Student: The target is a bacterial acylphosphatase, and the site spans a helix and neighbouring strands.

Target sequence: MQGAVLIEARRIRVTGRVQGVGFRYFSCEQARRQGLLGWVQNEPDGAVTGWLQGNTEAVQRMLLWLEQGPDAARVLLLEVETCELDPGLQGFDIRR

Starting antibody Fv: VH: EVQLVESGGGLVQPGGSLRLSCAASGFDVRYKEMHWVRQAPGKGLEWVASIRLTRGETSYADSVKGRFTISADTSKNTAYLQMNSLRAEDTAVYYCARKMVLFLDYWGQGTLVTVSS VL: DIQMTQSPSSLSASVGDRVTITCRASQSIRSYLAWYQQKPGKAPKLLIYSASSLYSGVPSRFSGSRSGTDFTLTISSLQPEDFATYYCQQYYSLPFTFGQGTKVEIK

Modelled complex:
């Protein structure tokens, strides 16, 4: 029942016990179910970063999911920044 | 469970000061933005101030800039609103609220501040 | 600052009625709009975020929609516990701003 679909992009950084707990796998599954484009990636300092692009409502639902994370994770902080759309994204992937 | 409890309201004369407290439980104020929103008697809601400790950032509504200061004490898991140079138009119920991601999801029950002679 | 104009200021309806409340933003806020319910003497409670997403634990009779800068909260079948004042709020940019409220009274 919404009007025109609004597309947005967000860069994320997730801090806490978020590596080695399936965080990227489950995040990727969730993002794909919600029709999002982008990626998630482990950082050397223990954080997970990512890019979420798609329908504004789907992005916000995904962000709400990321605050909790999968059962094995302990999300301490989720940081979110607005980004310009990346027209080159074709799916949602786990990056090395 | 998330809970926010405000305190410190009361009756004060114009020009006076009060400090409001917002004691949080069920989450760590270090990692969530904390906001103050007020509601004058019989009126709507007005955003007042916010603090984001991870970035050292505070923001204020124009109506309170220079008079109010938001702060937090992580050891007590409590946010504060220091209100100076109070005016009659500052009379309101003051709510603290937590920002979840982008929106305010939990609110306290509020504390009444009355500014009158 | 982004102004939120809410209508009507009040309405009366019977249990079972469909109730519609509207809110207009003075400029684009995309879908960064929330709806709150406030009962007398209580804090606001979040109902809807992102214009149309139902917050956890909120009954499915509540729904939201957007058309441009016009936003609608709908209660599909009004219940006695829905007597309250409803506020829209934009969270696109600071300062956060609210509509002036709509008081829903049960006949």
């Amino acid at each position: 029942m919404q009007g025109a679909v609004l597309i947005e992009a967000r860069r994320i950084r997730v801090t806490g016990r978020v590596q080695g707990v399936g965080f990227r796998y489950f995040s990727c599954e969730q993002a794909r179910r919600q029709g999002l484009l982008g990626w998630v990636q482990n950082e050397p300092d223990g954080a997970v970063t990512g890019w979420l692009q798609g329908n504004t409502e789907a992005v916000q639902r995904m962000l709400l999911w990321l605050e909790q994370g999968p059962d094995a994770a302990r999300v301490l902080l989720l940081e979110v920044e607005t980004c310009e759309l990346d027209p080159g994204l074709q799916g949602f992937d786990i990056r090395r | 469970e998330v809970q926010l409890v405000e305190s410190g309201g009361g009756l004060v004369q114009p020009g006076g000061s009060l400090r409001l407290s917002c004691a949080a439980s069920g989450f760590d104020v270090r990692y969530k933005e904390m906001h103050w929103v007020r509601q004058a008697p019989g009126k709507g809601l007005e955003w007042v101030a916010s603090i984001r400790l991870t970035r050292g950032e505070t923001s204020y509504a124009d109506s309170v800039k220079g008079r109010f200061t938001i702060s937090a004490d992580t050891s007590k898991n409590t946010a504060y609103l220091q209100m100076n140079s109070l005016r009659a138009e500052d009379t309101a119920v003051y709510y603290c609220a937590r920002k979840m991601v982008l929106f305010l999801d939990y609110w306290g029950q509020g504390t009444l501040v009355t500014v009158s002679s | 600052d982004i102004q939120m104009t809410q209508s009507p200021s009040s309405l009366s309806a019977s249990v079972g009625d469909r109730v519609t409340i509207t809110c207009r933003a003075s400029q684009s806020i995309r879908s960064y709009l929330a709806w709150y319910q406030q009962k007398p003497g209580k804090a606001p409670k979040l109902l809807i975020y992102s214009a149309s997403s139902l917050y956890s634990g909120v009954p499915s009779r509540f729904s939201g929609s957007r058309s441009g800068t016009d936003f609608t909260l709908t209660i599909s079948s009004l219940q006695p516990e829905d007597f309250a004042t409803y506020y829209c709020q934009q969270y696109y940019s600071l300062p956060f701003t609210f509509g002036q409220g709509t008081k829903v009274e049960i006949k």

Tutor: H: and L: mark the antibody's heavy and light chains, each numbered sequentially; unprefixed residues are the target's. All structures and binding effects here are predicted, not measured.

Student: The first step is L:S50V/L:S53T/L:Y91L. L:Ser50 and L:Tyr91 hydrogen-bond to Gln60, and L:Ser53 to Glu57.

Tutor: This is expected to reduce affinity sharply, with no reliable binding pose. Removing two of Gln60's polar partners together may be too costly.

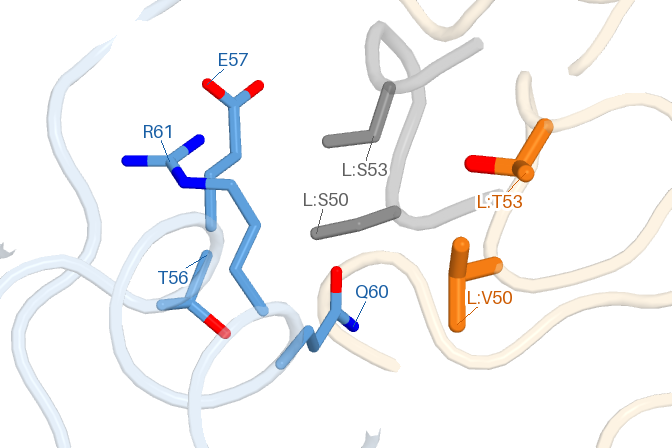
L:S50V/L:S53T near Glu57 and Gln60, with old side chains gray, new ones orange and target residues blue. In every panel, a dashed line is a polar contact in that particular model; the text follows the consensus of the predictions, so the two can differ.

Student: What about H:Y31F/L:S50N/L:S52G? H:Tyr31 rests against Leu76 and Leu77, L:Ser50 bonds to Gln60, and L:Ser52 to Glu57.

Tutor: Predicted affinity falls. H:Phe31 keeps both leucines and L:Asn50 still bonds to Gln60, but glycine offers Glu57 nothing, a plausible cause.

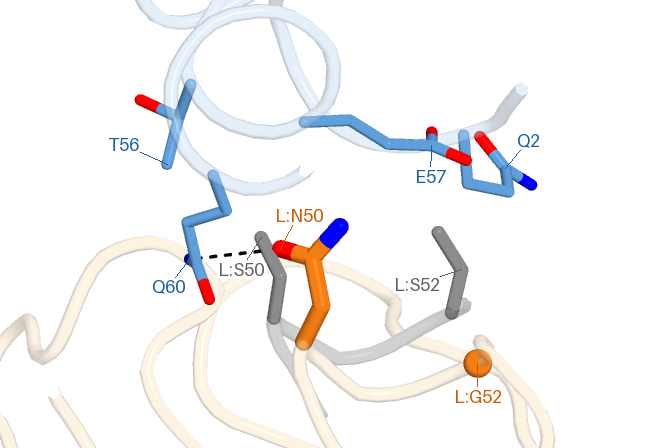
L:S50N/L:S52G beside Glu57 and Gln60.

Student: H:Y31R/L:S50H/L:Y91K replaces that leucine-facing tyrosine and two hydrogen-bond partners of Gln60.

Tutor: A large reduction in affinity is expected, and the pose is uncertain. Positive charges may sit poorly where aromatic rings lay.

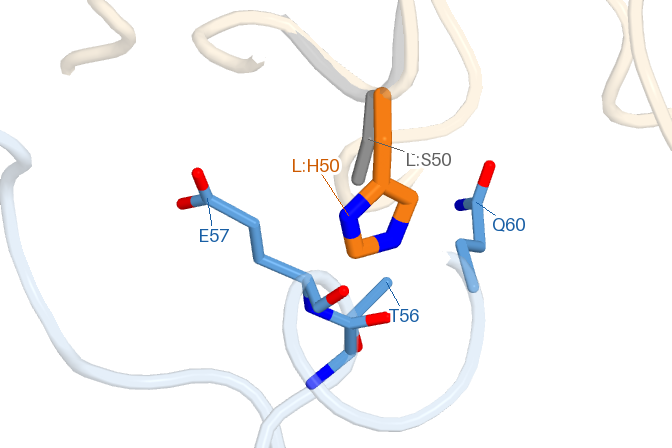
L:S50H near Gln60, overlaid on the parent's pose.

Student: And H:Y31L/L:R30L/L:S53L? Besides H:Tyr31's leucine contacts and L:Ser53's bond to Glu57, this involves L:Arg30, which touches Leu6 and bonds to Ile7's backbone.

Tutor: Affinity is expected to stay about level, so the parent sequence stands. The new leucines meet Leu76, Leu6 and Arg61, respectively, perhaps offsetting the lost hydrogen bonds.

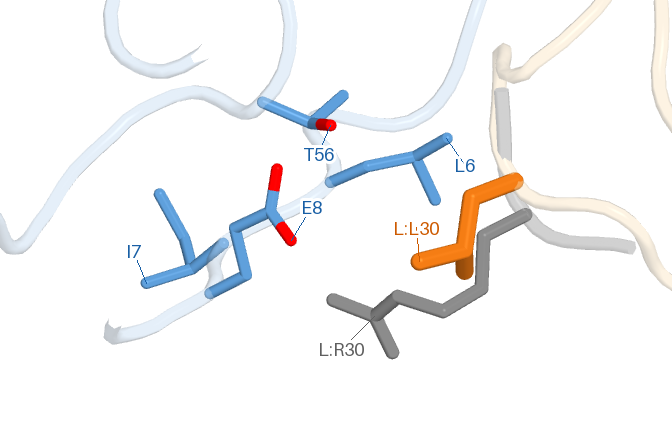
L:R30L beside Leu6 and Ile7.

Student: In H:R52S/H:F103G/L:Y32M, H:Arg52 has no lasting contact, H:Phe103 covers Leu64, and L:Tyr32 bonds to Glu8 and Arg10 while touching Thr56 and Gln60.

Tutor: Expect greatly reduced affinity, with no dependable pose. Glycine cannot cover Leu64 and methionine lacks tyrosine's hydroxyl; either could matter.

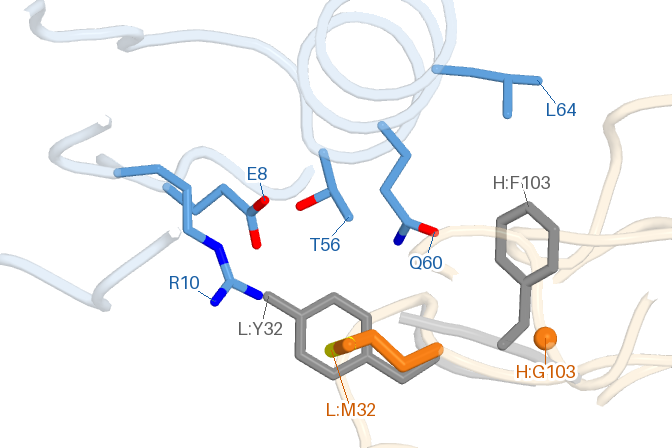
L:Y32M/H:F103G near Glu8, Arg10 and Leu64, overlaid on the parent's pose.

Student: L:R30L/L:S31T again replaces the arginine by Leu6 and Ile7, plus a serine that only grazes Leu6, Thr56 and Gln60.

Tutor: The pair is expected to enhance affinity and becomes the parent sequence. L:Leu30 keeps Leu6, while L:Thr31 hydrogen-bonds to Thr56 and Gln60 and nestles against Thr56 and Glu57. Threonine's methyl probably adds packing while steadying the hydroxyl, though neither substitution appears alone.

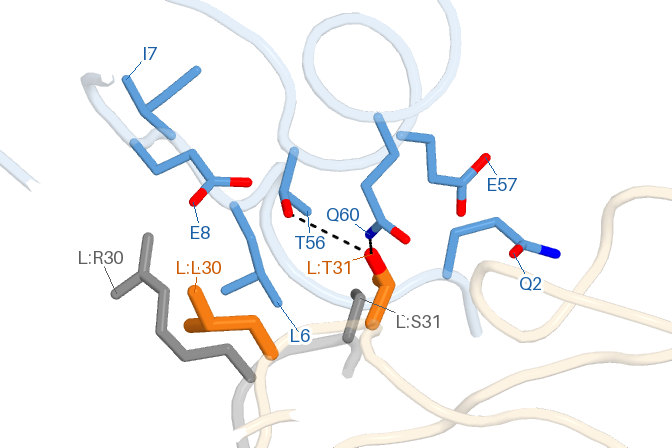
L:R30L/L:S31T among Leu6, Thr56, Glu57 and Gln60.

Student: How about H:Y31R/L:Y49F? H:Tyr31 contacts Leu76 and Leu77, and L:Tyr49 contacts Leu64.

Tutor: These are expected to reduce affinity. L:Phe49 retains Leu64, whereas H:Arg31 trades both leucines for a bond to Val75's backbone, probably a poor exchange.

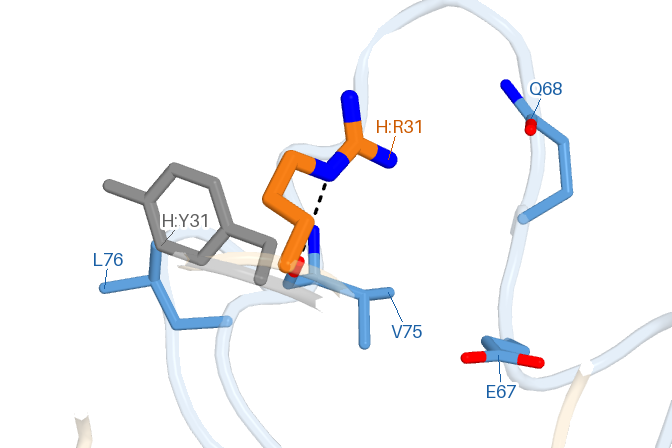
H:Y31R near Val75 and Leu76, with the parent overlaid on the new pose.

Student: H:Y31N/H:R55P/H:F103S alters the rings against Leu76, Leu77 and Leu64, and H:Arg55's salt bridges to Glu79 and Glu81.

Tutor: Modelled affinity drops steeply, and no convincing pose emerges. Small polar residues likely cover leucines poorly, and proline cannot form salt bridges.

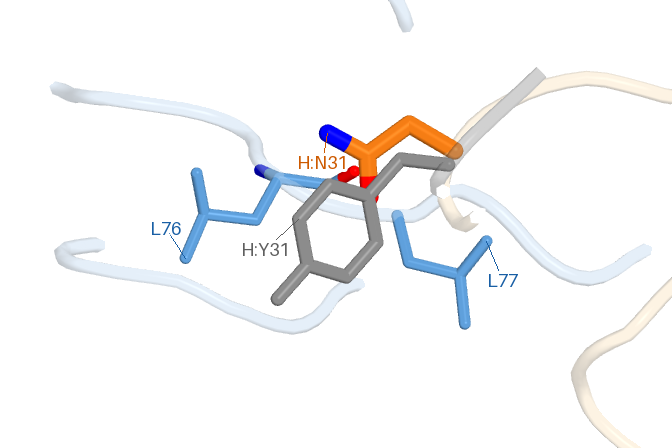
H:Y31N beside Leu76 and Leu77.

Student: Next is H:L102E/L:Y32S. H:Leu102 lies against Gln60 and Leu64; L:Tyr32 bonds to Glu8 and Arg10.

Tutor: The expectation is much reduced affinity, without a settled pose. Glutamate brings charge to a greasy patch, and serine is probably too short to replace tyrosine.

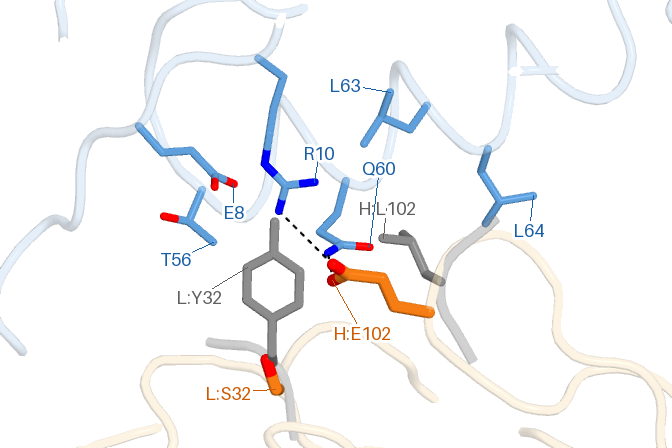
H:L102E/L:Y32S near Glu8, Arg10, Gln60 and Leu64.

Student: What of H:Y31W/L:T31F, changing the tyrosine on Leu76 and Leu77 and the threonine bonded to Thr56 and Gln60?

Tutor: It is expected to reduce affinity considerably, leaving the pose unresolved. Phenylalanine cannot make threonine's hydrogen bonds, and either larger residue might crowd the interface.

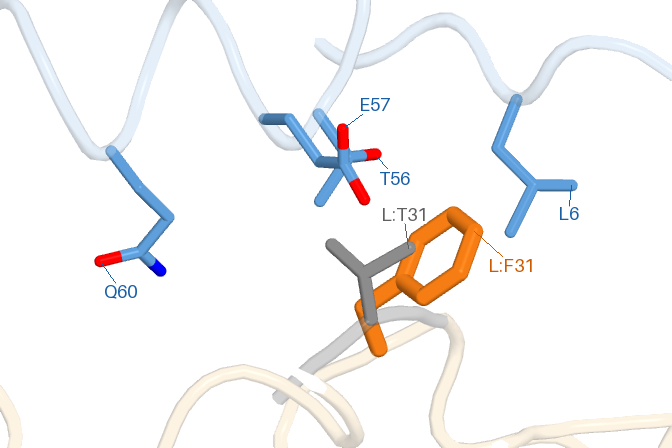
L:T31F beside Thr56, Glu57 and Gln60.

Student: L:T31I/L:Y32D/L:S53R changes that threonine, the tyrosine bonded to Glu8 and Arg10, and a serine now just brushing Arg61.

Tutor: Far weaker binding is predicted, with no trustworthy pose. Isoleucine lacks the hydroxyl, and the new charges could repel Glu8 and Arg61, respectively.

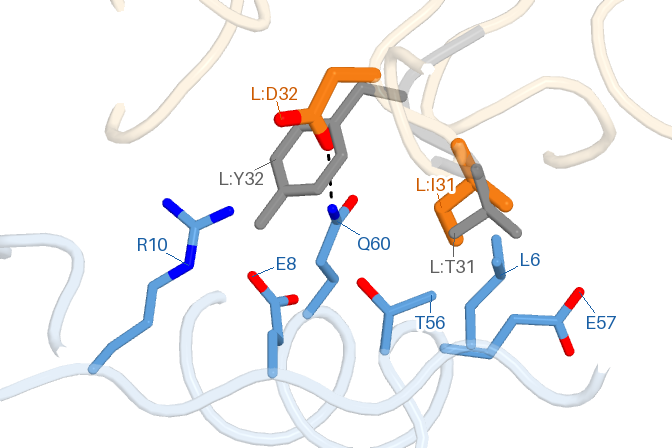
L:T31I/L:Y32D near Glu8, Arg10, Thr56 and Gln60.

Student: Then H:R52K/H:R55K/L:S52R? H:Arg52 skims Glu79, H:Arg55 pairs with Glu79 and Glu81, and L:Ser52 hydrogen-bonds to Glu57.

Tutor: Enhanced affinity is expected, and all three enter the parent sequence. L:Arg52 lies along Glu57 and forms a salt bridge with it. That seems the likeliest source, since H:Lys52 makes no lasting contact and H:Lys55 only grazes Glu79 here.

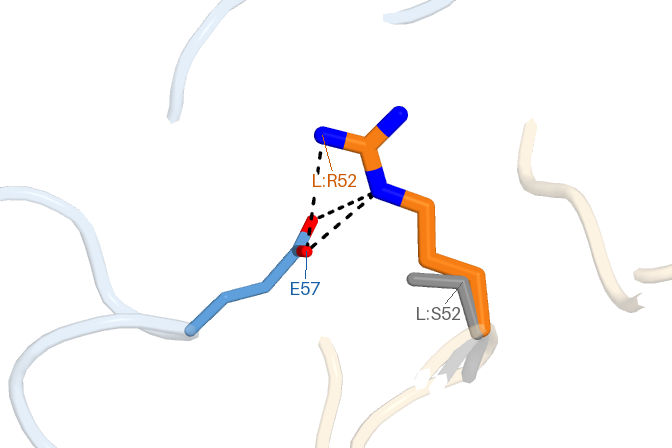
L:S52R beside Glu57.

Student: In H:M100S/L:S50I, the methionine touches Glu67 and the serine bonds to Gln60.

Tutor: This step is expected to enhance affinity, and both substitutions carry forward. H:Ser100 makes little contact, but L:Ile50 spreads across Glu57, Gln60 and Arg61, and L:Ser53 bonds to Arg61. Packing on their carbon stems may outweigh the lost hydrogen bond, so the earlier valine's setback may reflect its companions.

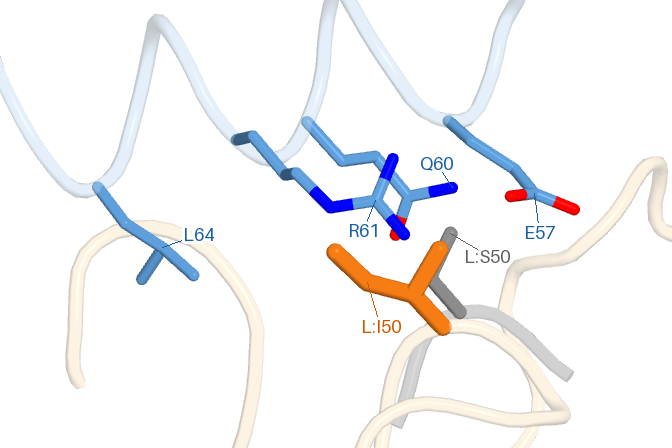
L:S50I among Glu57, Gln60 and Arg61.

Student: Consider H:L102Q/H:F103I/L:L30E. Both heavy-chain residues touch Leu64, H:Leu102 also meets Gln60, and L:Leu30 contacts Leu6, Glu8 and Thr56.

Tutor: Predicted affinity plunges, and the pose becomes unreliable. Leu64 may lose its hydrophobic cover, while L:Glu30 could repel Glu8.

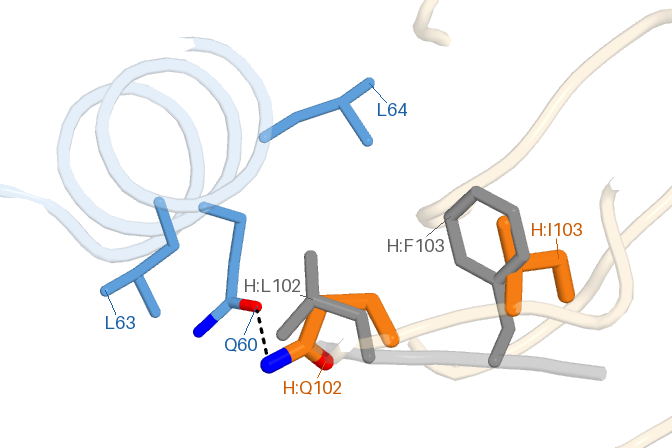
H:L102Q/H:F103I near Gln60, Leu63 and Leu64.

Student: And H:V101L/L:Y91N? H:Val101 sits among Leu63, Leu64, Glu67 and Leu78, with a backbone bond to Glu67; L:Tyr91 bonds to Gln60.

Tutor: They are expected to reduce affinity markedly. H:Leu101 keeps the backbone bond and reaches Val80 but loses Leu64 and Leu78, and L:Asn91 no longer holds Gln60. Poorer fit at either position could be responsible.

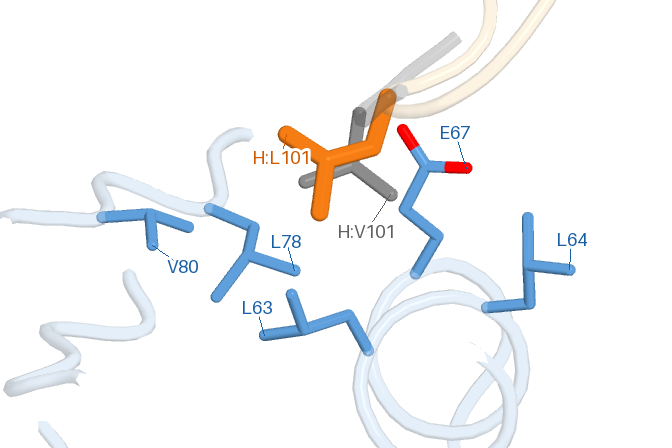
H:V101L among Leu63, Leu64, Glu67, Leu78 and Val80.

Student: H:S100D/L:Y32F replaces a serine lightly touching Leu64 and Glu67, and the tyrosine bonded to Glu8 and Arg10.

Tutor: Greatly reduced affinity is expected, with no clear pose. Phenylalanine keeps the ring without the bonding hydroxyl, but aspartate repelling Glu67 is also plausible.

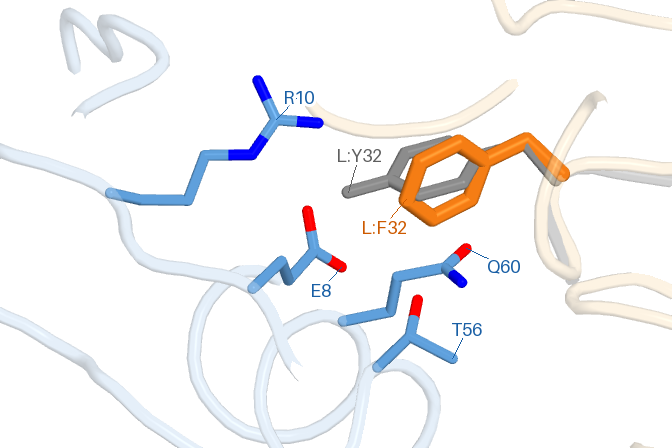
L:Y32F near Glu8 and Arg10, overlaid on the parent's pose.

Student: Which design comes out best?

Tutor: The one carrying H:R52K/H:R55K/H:M100S/L:R30L/L:S31T/L:S50I/L:S52R, expected to enhance affinity greatly over the start, with a confidently modelled interface.

Final sequence: VH: EVQLVESGGGLVQPGGSLRLSCAASGFDVRYKEMHWVRQAPGKGLEWVASIKLTKGETSYADSVKGRFTISADTSKNTAYLQMNSLRAEDTAVYYCARKSVLFLDYWGQGTLVTVSS VL: DIQMTQSPSSLSASVGDRVTITCRASQSILTYLAWYQQKPGKAPKLLIYIARSLYSGVPSRFSGSRSGTDFTLTISSLQPEDFATYYCQQYYSLPFTFGQGTKVEIK

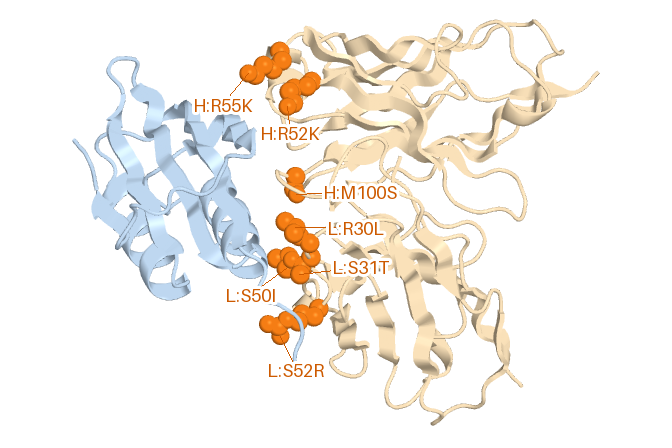
The final complex, target pale blue and binder pale orange, with changed side chains as orange spheres.

Student: So what does this target want?

Tutor: The predictions favor hydrophobic cover for its leucines: H:Val101, H:Leu102, H:Phe103 and L:Tyr49 around Leu64, H:Tyr31 on Leu76, and L:Leu30 on Leu6. They favor hydroxyls at L:Thr31 and L:Tyr91 for Gln60 and at L:Tyr32 for Glu8 and Arg10, with L:Ile50 packed against the helix. Positive side chains suit the glutamates: L:Arg52 at Glu57, H:Lys32 at Glu67 and H:Lys55, which pairs with Glu79 in the final model.

They disfavor losing those hydroxyls, putting small or polar residues against the leucines, and placing acids near Glu8 or Glu67. Since substitutions always come in groups, each single preference remains an inference.